The target is a domain of the bacterial ascorbate-specific PTS transporter subunits IICB. Its site combines helices and loops, with a methionine-rich surface bordered by basic side chains.

Target sequence: MVNVLCVCAVGVGSSLMLKMNAEKVLQSKGFEVHAENTNVTGAGGMSCDILVTTPDVYGNIRNCTAKHVILMENMVSKRELDEKISAIVGEL

The starting design is a 63-residue minibinder with three helices: SPPDEDEELDELVRDLVSRYSKPFIILFIKELQYIYKRSKNPKEKKSLRRVIEKFRRALAANQ

The two are predicted to dock like this:
């Protein structure tokens, strides 16, 4: 089971796209996935295997414990997420 | 963008539009437009423009 937390600046729509893309990418690689999306405040005090967010948002997240952090340059790009997840799959 | 990526985006858009209310999707589009305006990444801006357009078309089709 891979636990994924997806966070973006506004928290409603764009983090939902991160969540759905992360689920699809990890499932396509054979992982059992539990993904959630939330806002900056909601991420505080949480833990996960992978935190997917953006550089601006990451700087504002407090007390989130993640084994791996993925910082997206193009937050709606499934291809970018696939590449960055592929770089860490050996550690999952 | 390859055609299979465009088809996958269409499927994601249809899924979200079917799951969430019209007011929620309108808010979601406004959030993406806000991110678009502030983005300094040309690839992100192009991707967001495509995503926003697909959501707008999907809303119009579901009227």
């Amino acid at each position: 089971m891979v636990n994924v937390l997806c966070v973006c600046a506004v928290g409603v729509g764009s983090s939902l796209m991160l969540k759905m893309n992360a689920e699809k990418v990890l499932q396509s690689k054979g992982f059992e996935v539990h993904a959630e999306n939330t806002n900056v405040t909601g991420a505080g005090g949480m833990s996960c295997d992978i935190l997917v967010t953006t550089p601006d948002v990451y700087g504002n997240i407090r007390n989130c414990t993640a084994k791996h952090v993925i910082l997206m340059e193009n937050m709606v790009s499934k291809r970018e997420l696939d590449e960055k997840i592929s770089a860490i799959v050996g550690e999952l | 963008s390859p055609p299979d990526e465009d088809e996958e985006l269409d499927e994601l858009v249809r899924d979200l539009v079917s799951r969430y209310s019209k007011p929620f999707i309108i808010l979601f589009i406004k959030e993406l437009q806000y991110i678009y305006k502030r983005s300094k990444n040309p690839k992100e801006k192009k991707s967001l423009r495509r995503v926003i357009e697909k959501f707008r078309r999907a809303l119009a089709a579901n009227q």

All structures and binding effects here are model predictions, and experiments might show otherwise. Each round changes the best design so far and is compared with it. Changes always refer to the binder.

Round 1. Glu31 packs against target Val10 and Val12 and hydrogen-bonds to the Gly13 backbone, while Leu32 touches target Ser14. What does E31V/L32I do?

Result: The pair is predicted to destabilize the complex greatly and is dropped. No reliable pose emerges. Valine cannot make the glutamate's hydrogen bond, a plausible cause, though neither change is tested alone.

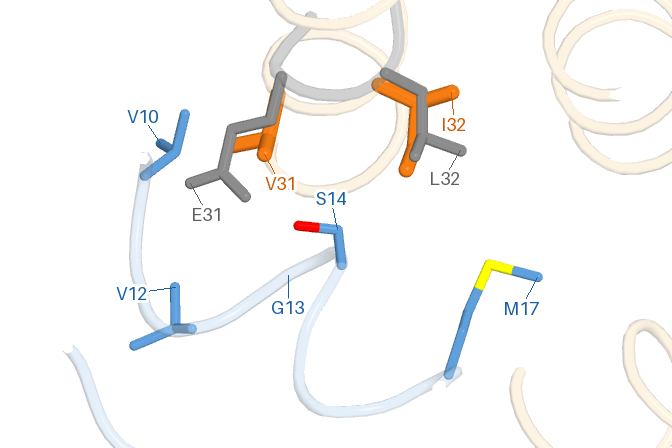
E31V/L32I near target Val10, Val12, Gly13, Ser14 and Met17, with old side chains gray, new ones orange and target residues blue. Here and below, any dashes link polar atoms that lie close in one sampled model; the text follows the consensus of the predictions, so the two can differ.

Round 2. Leu12, Phe24 and Ile35 touch target Met20, Val12 and Met75, respectively. Glu44 rests on target Asn74 and hydrogen-bonds to the Met75 backbone. How does L12Y/F24Q/I35L/E44D fare?

Result: A large predicted destabilization rules it out. With four contacts altered and no dependable pose, the cause cannot be singled out.

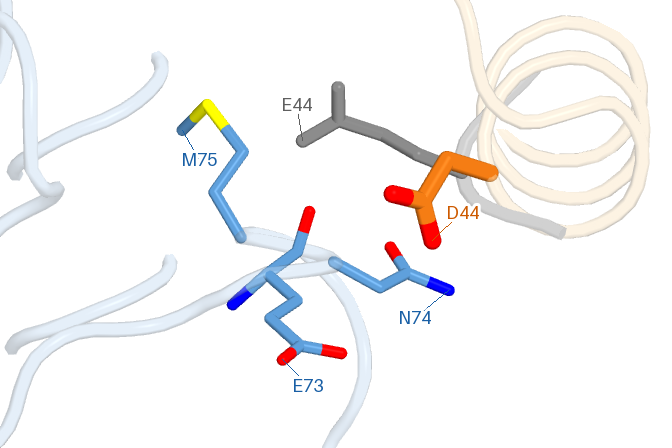
E44D, laid onto the earlier design's pose, beside target Glu73, Asn74 and Met75.

Round 3. What happens with L12Q/F24L, which replaces the side chains touching target Met20 and Val12?

Result: Predicted stability is about the same, so the starting design stays. Gln12 packs against target Met17 and Met20 and hydrogen-bonds to Asn21 and the Met17 backbone, while Leu24 only grazes target Val12. New polar contacts may offset lost packing.

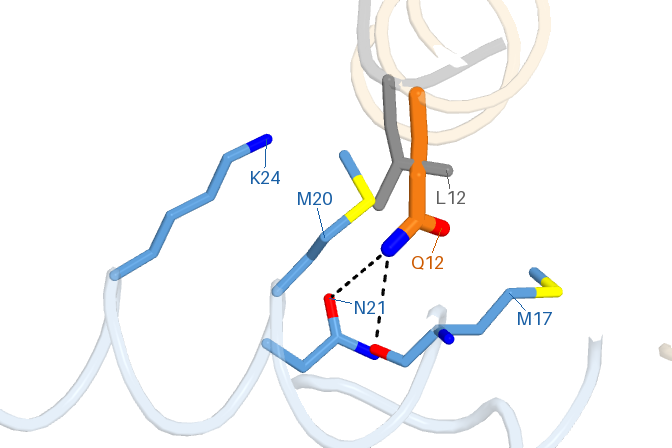
L12Q among target Met17, Met20, Asn21 and Lys24.

Round 4. Leu27 brushes target Val12, and Leu48 packs against target Val76. What follows from L27M/L48F?

Result: The complex is predicted to be destabilized, and the pair is discarded. Met27 finds no lasting contact. Phe48 reaches target Met75 as well as Val76, but Glu8 loses its salt bridge to target Lys78. The bulkier ring may shift the binder.

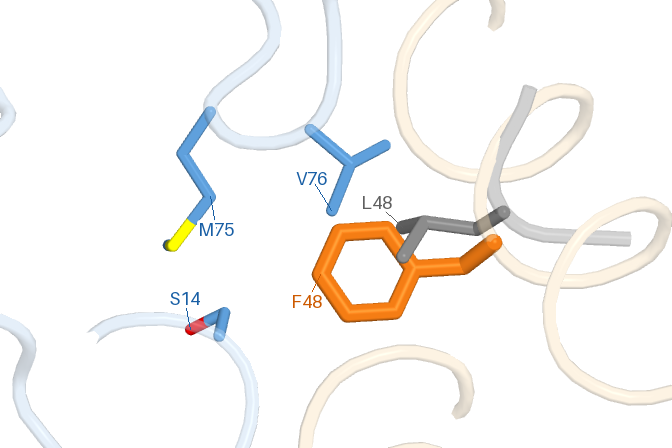
L48F near target Ser14, Met75 and Val76.

Round 5. Binder Leu12 and Leu16 cover target Met20, the latter also touching the target's Leu16. Leu32 meets target Ser14, and Glu44 holds target Asn74 and Met75. What about L12G/L16S/L32K/E44M?

Result: This set is predicted to destabilize the complex severely and is rejected. The pose is uncertain, but stripping away nonpolar side chains and a backbone hydrogen bond probably costs too much.

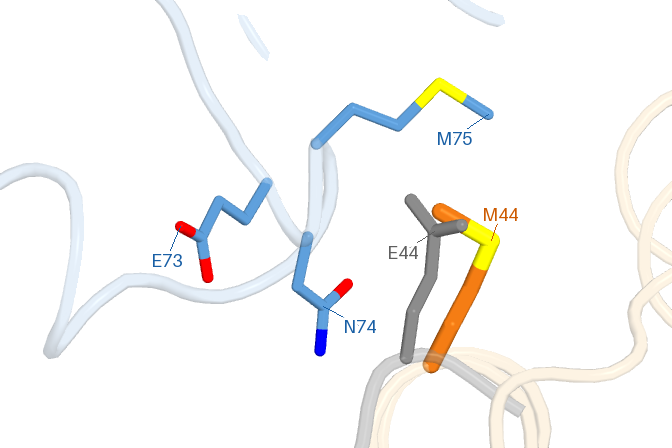
E44M beside target Glu73, Asn74 and Met75.

Round 6. What does L12M/L16I do to the same two leucines over target Met20?

Result: It is predicted to stabilize the complex and becomes the best design so far. Met12 spans target Met17 and Met20, while Ile16 keeps target Leu16 and Met20. Both remain nonpolar and may fit this oily patch more closely.

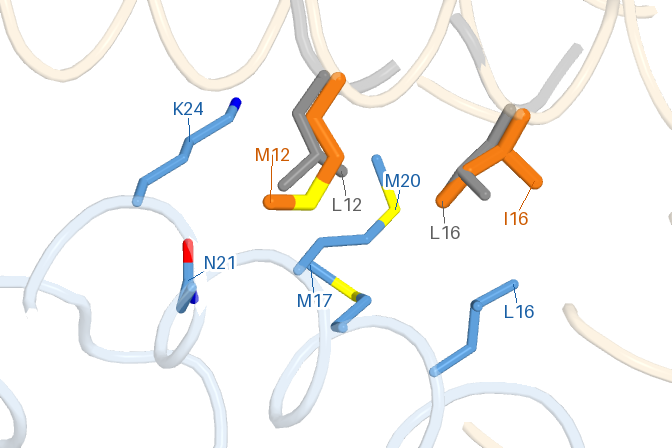
L12M/L16I against target Leu16, Met17, Met20, Asn21 and Lys24.

Round 7. Asp15 hardly reaches target Met20, and Phe28 lies on target Gly13 and Met17. How does D15E/F28V compare?

Result: Predicted stabilization carries both changes forward. Glu15 packs on target Met20 and forms a salt bridge with Lys24, probably thanks to its extra length. Val28 touches only target Gly13, and Leu32 takes up contact with Met17. The gain comes despite lost salt bridges to target Lys78 and Arg79.

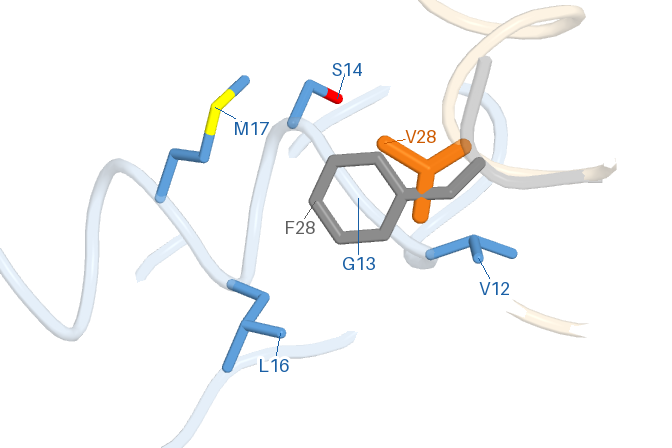
F28V near target Val12, Gly13, Ser14, Leu16 and Met17.

Round 8. Glu15 pairs with target Lys24, and Glu44 bonds to the target's Met75 backbone. What is the effect of E15K/E44D?

Result: The model predicts strong destabilization, so neither is kept. Lys15 loses steady contact, perhaps repelled by target Lys24. Asp44 hydrogen-bonds to target Asn74 but seems too short for the Met75 backbone. Asn41 also loses its bond to the target's Glu73 backbone.

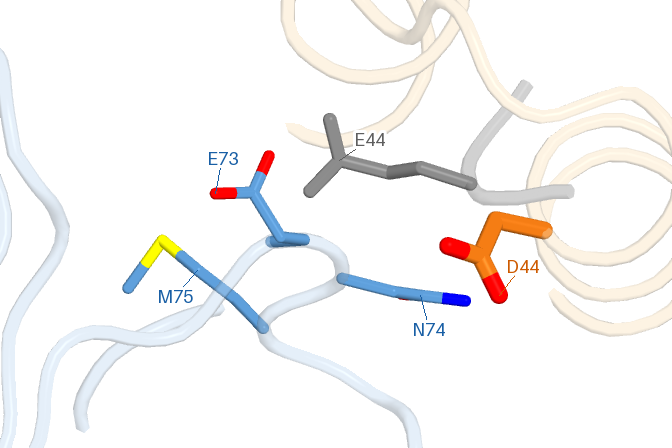
E44D alongside target Glu73, Asn74 and Met75.

Round 9. Glu8 rests on target Lys78, Phe24 covers target Val12 and Leu16, Val51 skims target Met17, and Glu11 has no steady partner. What does E8Y/E11S/F24Y/V51A bring?

Result: It is predicted to destabilize the complex sharply and is set aside. Tyr8 touches target Lys24 and Lys78, Tyr24 keeps only target Val12, and Ser11 and Ala51 alter no contacts. Removing two acids near target lysines may contribute.

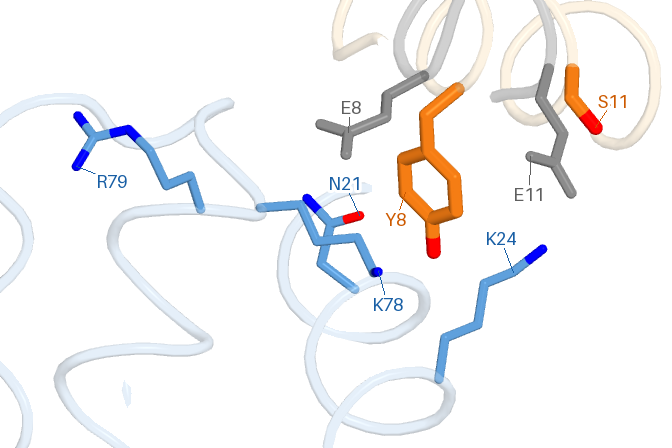
E8Y/E11S near target Asn21, Lys24, Lys78 and Arg79.

Round 10. Ile16 packs on target Leu16 and Met20, while Leu27 has no lasting contact. What comes of I16V/L27Y?

Result: Predicted stability hardly moves, and the pair is not adopted. Val16 keeps both partners, suggesting that a smaller branched side chain suffices. Tyr27 reaches target Gly13, but other contacts are traded away.

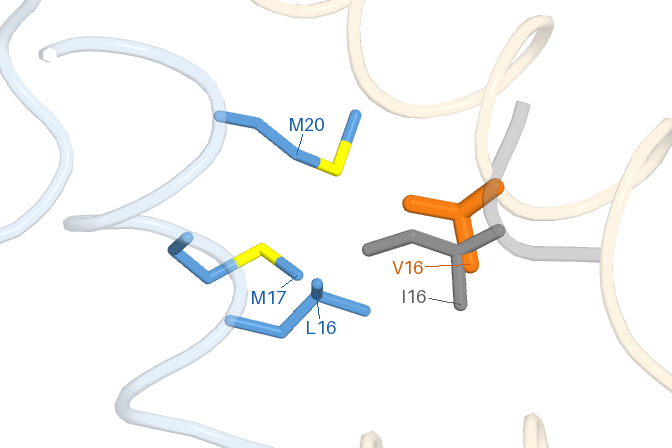
I16V against target Leu16, Met17 and Met20.

Round 11. Leu32 touches target Met17, whereas Asp4, Glu7 and Arg57 have no steady target partners. How does D4E/E7R/L32I/R57A perform?

Result: The set is predicted to stabilize the complex and is retained. Glu4 forms a salt bridge with target Arg79, Ile32 keeps target Met17, and Arg7 and Ala57 make no steady contact. Tyr34 and Leu48 gain target Val10 and Val76, respectively. The new bridge may help, though credit cannot be assigned. Tolerance of Ile32 here points suspicion in round 1 toward E31V.

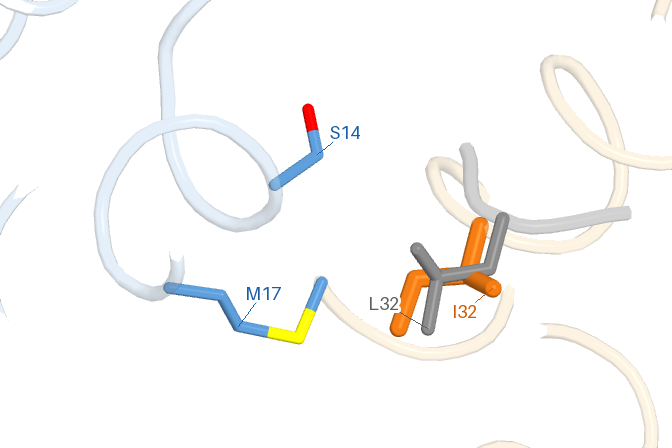
L32I beside target Ser14 and Met17.

Round 12. Glu4 pairs with target Arg79, and Glu44 bonds to the target's Met75 backbone. What does E4M/E44L do?

Result: Heavy destabilization is predicted, and both changes are dropped. Met4 has no steady partner. Leu44 packs on target Asn74 and Met75 but cannot make the hydrogen bond, and Asn41 again lets go of target Glu73. Packing seems a poor substitute for polar bonds on this loop.

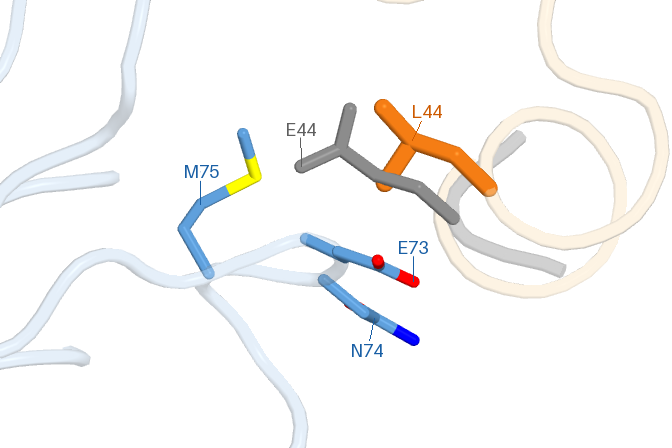
E44L next to target Glu73, Asn74 and Met75.

Round 13. With Glu4 on target Arg79 and Ile32 on target Met17, what happens under E4P/I32L?

Result: The pair is predicted to destabilize the complex greatly and is discarded. Leu32 keeps target Met17, but the salt bridge disappears and Leu48 leaves target Val76. Proline might also disturb the start of the first helix.

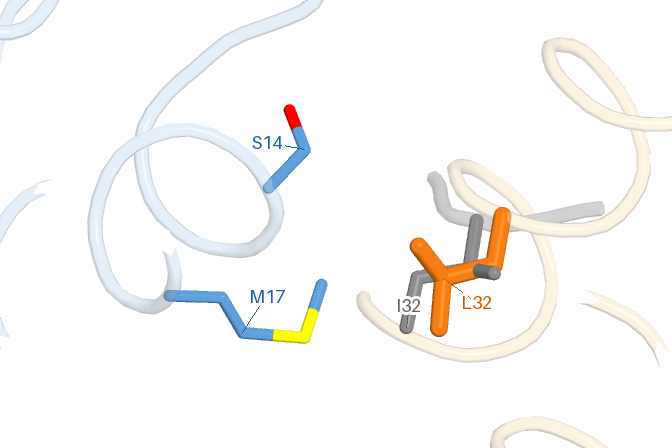
I32L near target Ser14 and Met17.

Round 14. Met12 packs on target Met17, and Lys43 just grazes target Asn74. How does M12L/K43Y fare?

Result: Predicted stability is essentially unchanged, so the best design so far stands. Leu12 covers target Met17 and Met20, while Tyr43 remains peripheral. Position 12 appears to accept either nonpolar residue.

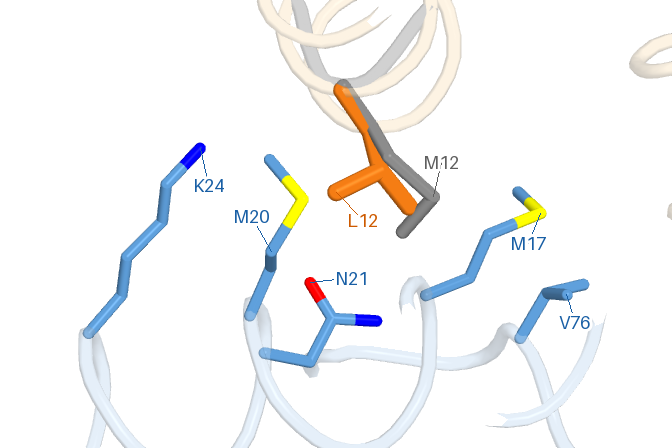
M12L among target Met17, Met20, Asn21, Lys24 and Val76.

Round 15. Glu4 meets target Arg79, and Ile35 rests on target Met75. What follows from E4K/I35M?

Result: Destabilization is predicted, and the pair is left behind. Met35 adds target Val10 and Ser14, but Leu9 and Ile32 lose target Val76 and Met17. Lys4 makes no steady contact and may be repelled by target Arg79, although Glu5 takes over that bridge.

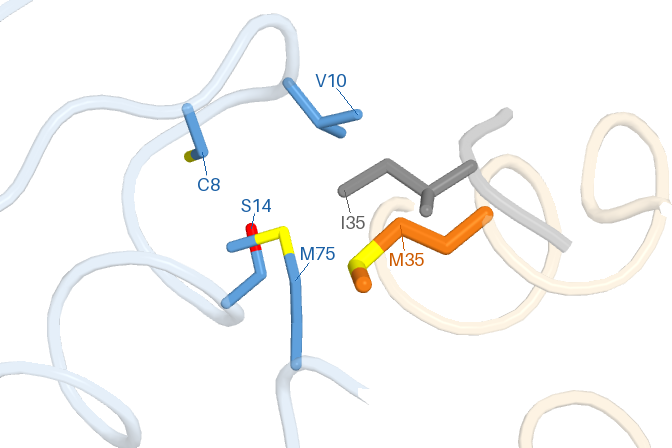
I35M near target Cys8, Val10, Ser14 and Met75.

Round 16. Asp6 has no steady target contact, and Glu8 lies against target Lys78. What is the effect of D6E/E8D?

Result: These changes are predicted to stabilize the complex and are kept. Glu6 stays unengaged, Asp8 still touches target Lys78, and Glu11 gains a salt bridge to target Lys24. Since the charges are conserved, a small repositioning may be responsible.

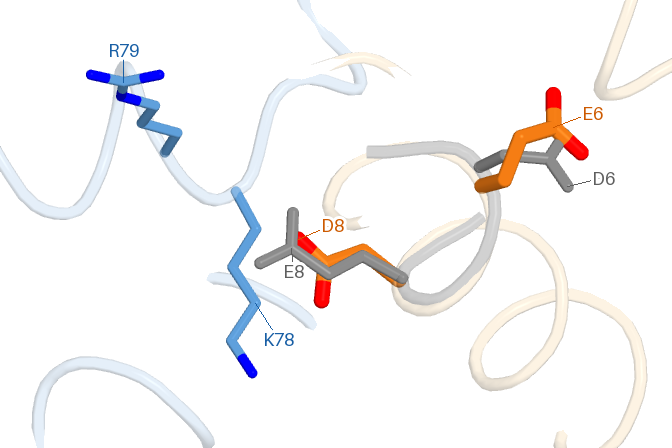
D6E/E8D near target Lys78 and Arg79.

Round 17. Neither Lys22 nor Tyr36 steadily touches the target. What does K22R/Y36H do?

Result: The pair is predicted to leave stability about the same and is not taken up. Both positions remain out of steady contact, which probably explains this. Glu4 regains a bridge to target Arg79 that had lapsed, without evident benefit.

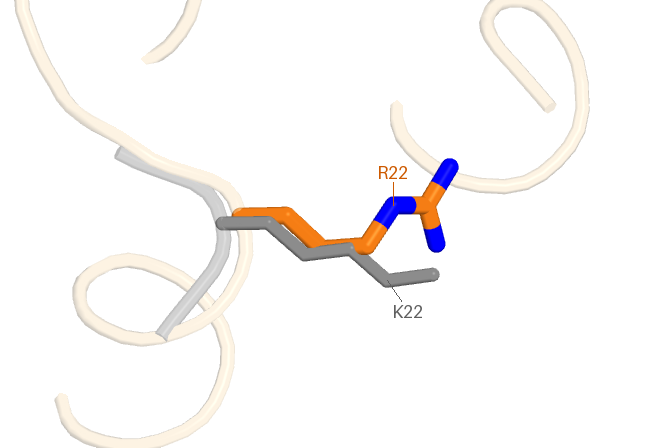
K22R, with no target residue close enough to draw.

The best design overall comes from round 16 and combines the changes of rounds 6, 7, 11 and 16. It has a confidently modelled interface and is predicted to form a far more stable complex than the starting design.

Final sequence: SPPEEERDLDEMVREIVSRYSKPFIILVIKEIQYIYKRSKNPKEKKSLRRVIEKFRAALAANQ

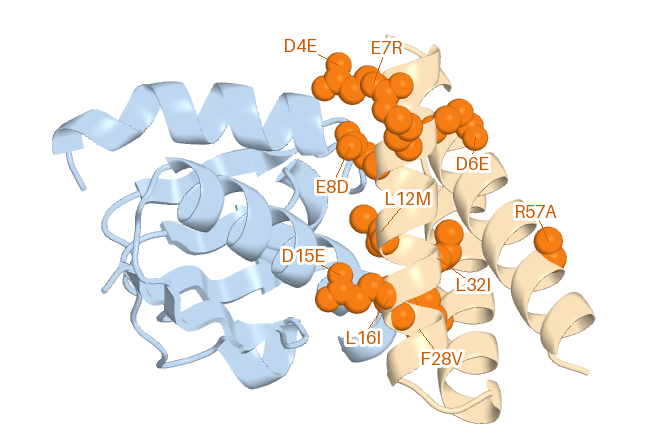
The final complex, with the target pale blue, the binder pale orange and side chains that differ from the start as orange spheres.

The predictions favor nonpolar cover over target Leu16, Met17 and Met20, supplied by methionine or leucine at binder position 12, isoleucine or valine at 16, and Tyr20, Phe24 and Ile32. Compact Val28 suits target Gly13. Binder Tyr34 and Ile35 cover target Val10, Ile35 also meets Met75, and Leu9 and Leu48 rest on target Val76.

The target's exposed backbone appears to want hydrogen-bond partners: binder Glu31 for Gly13 and Ser14, Glu44 for Met75, and Asn41 for Glu73, with Ser47 bonding to target Asn74 nearby. Its basic rim favors acids, with binder Glu11 and Glu15 at Lys24, Asp8 at Lys78, and Glu4 near Arg79, although that last bridge comes and goes.

Because changes came in groups, the cautions are inferences. The predictions argue against replacing Glu31 or Glu44, even with aspartate at 44, against lysine at 4 or 15 or proline at 4, and against shrinking 12 and 16 to glycine and serine. Longer or bulkier residues at 35 and 48 add contacts without a predicted gain in stability.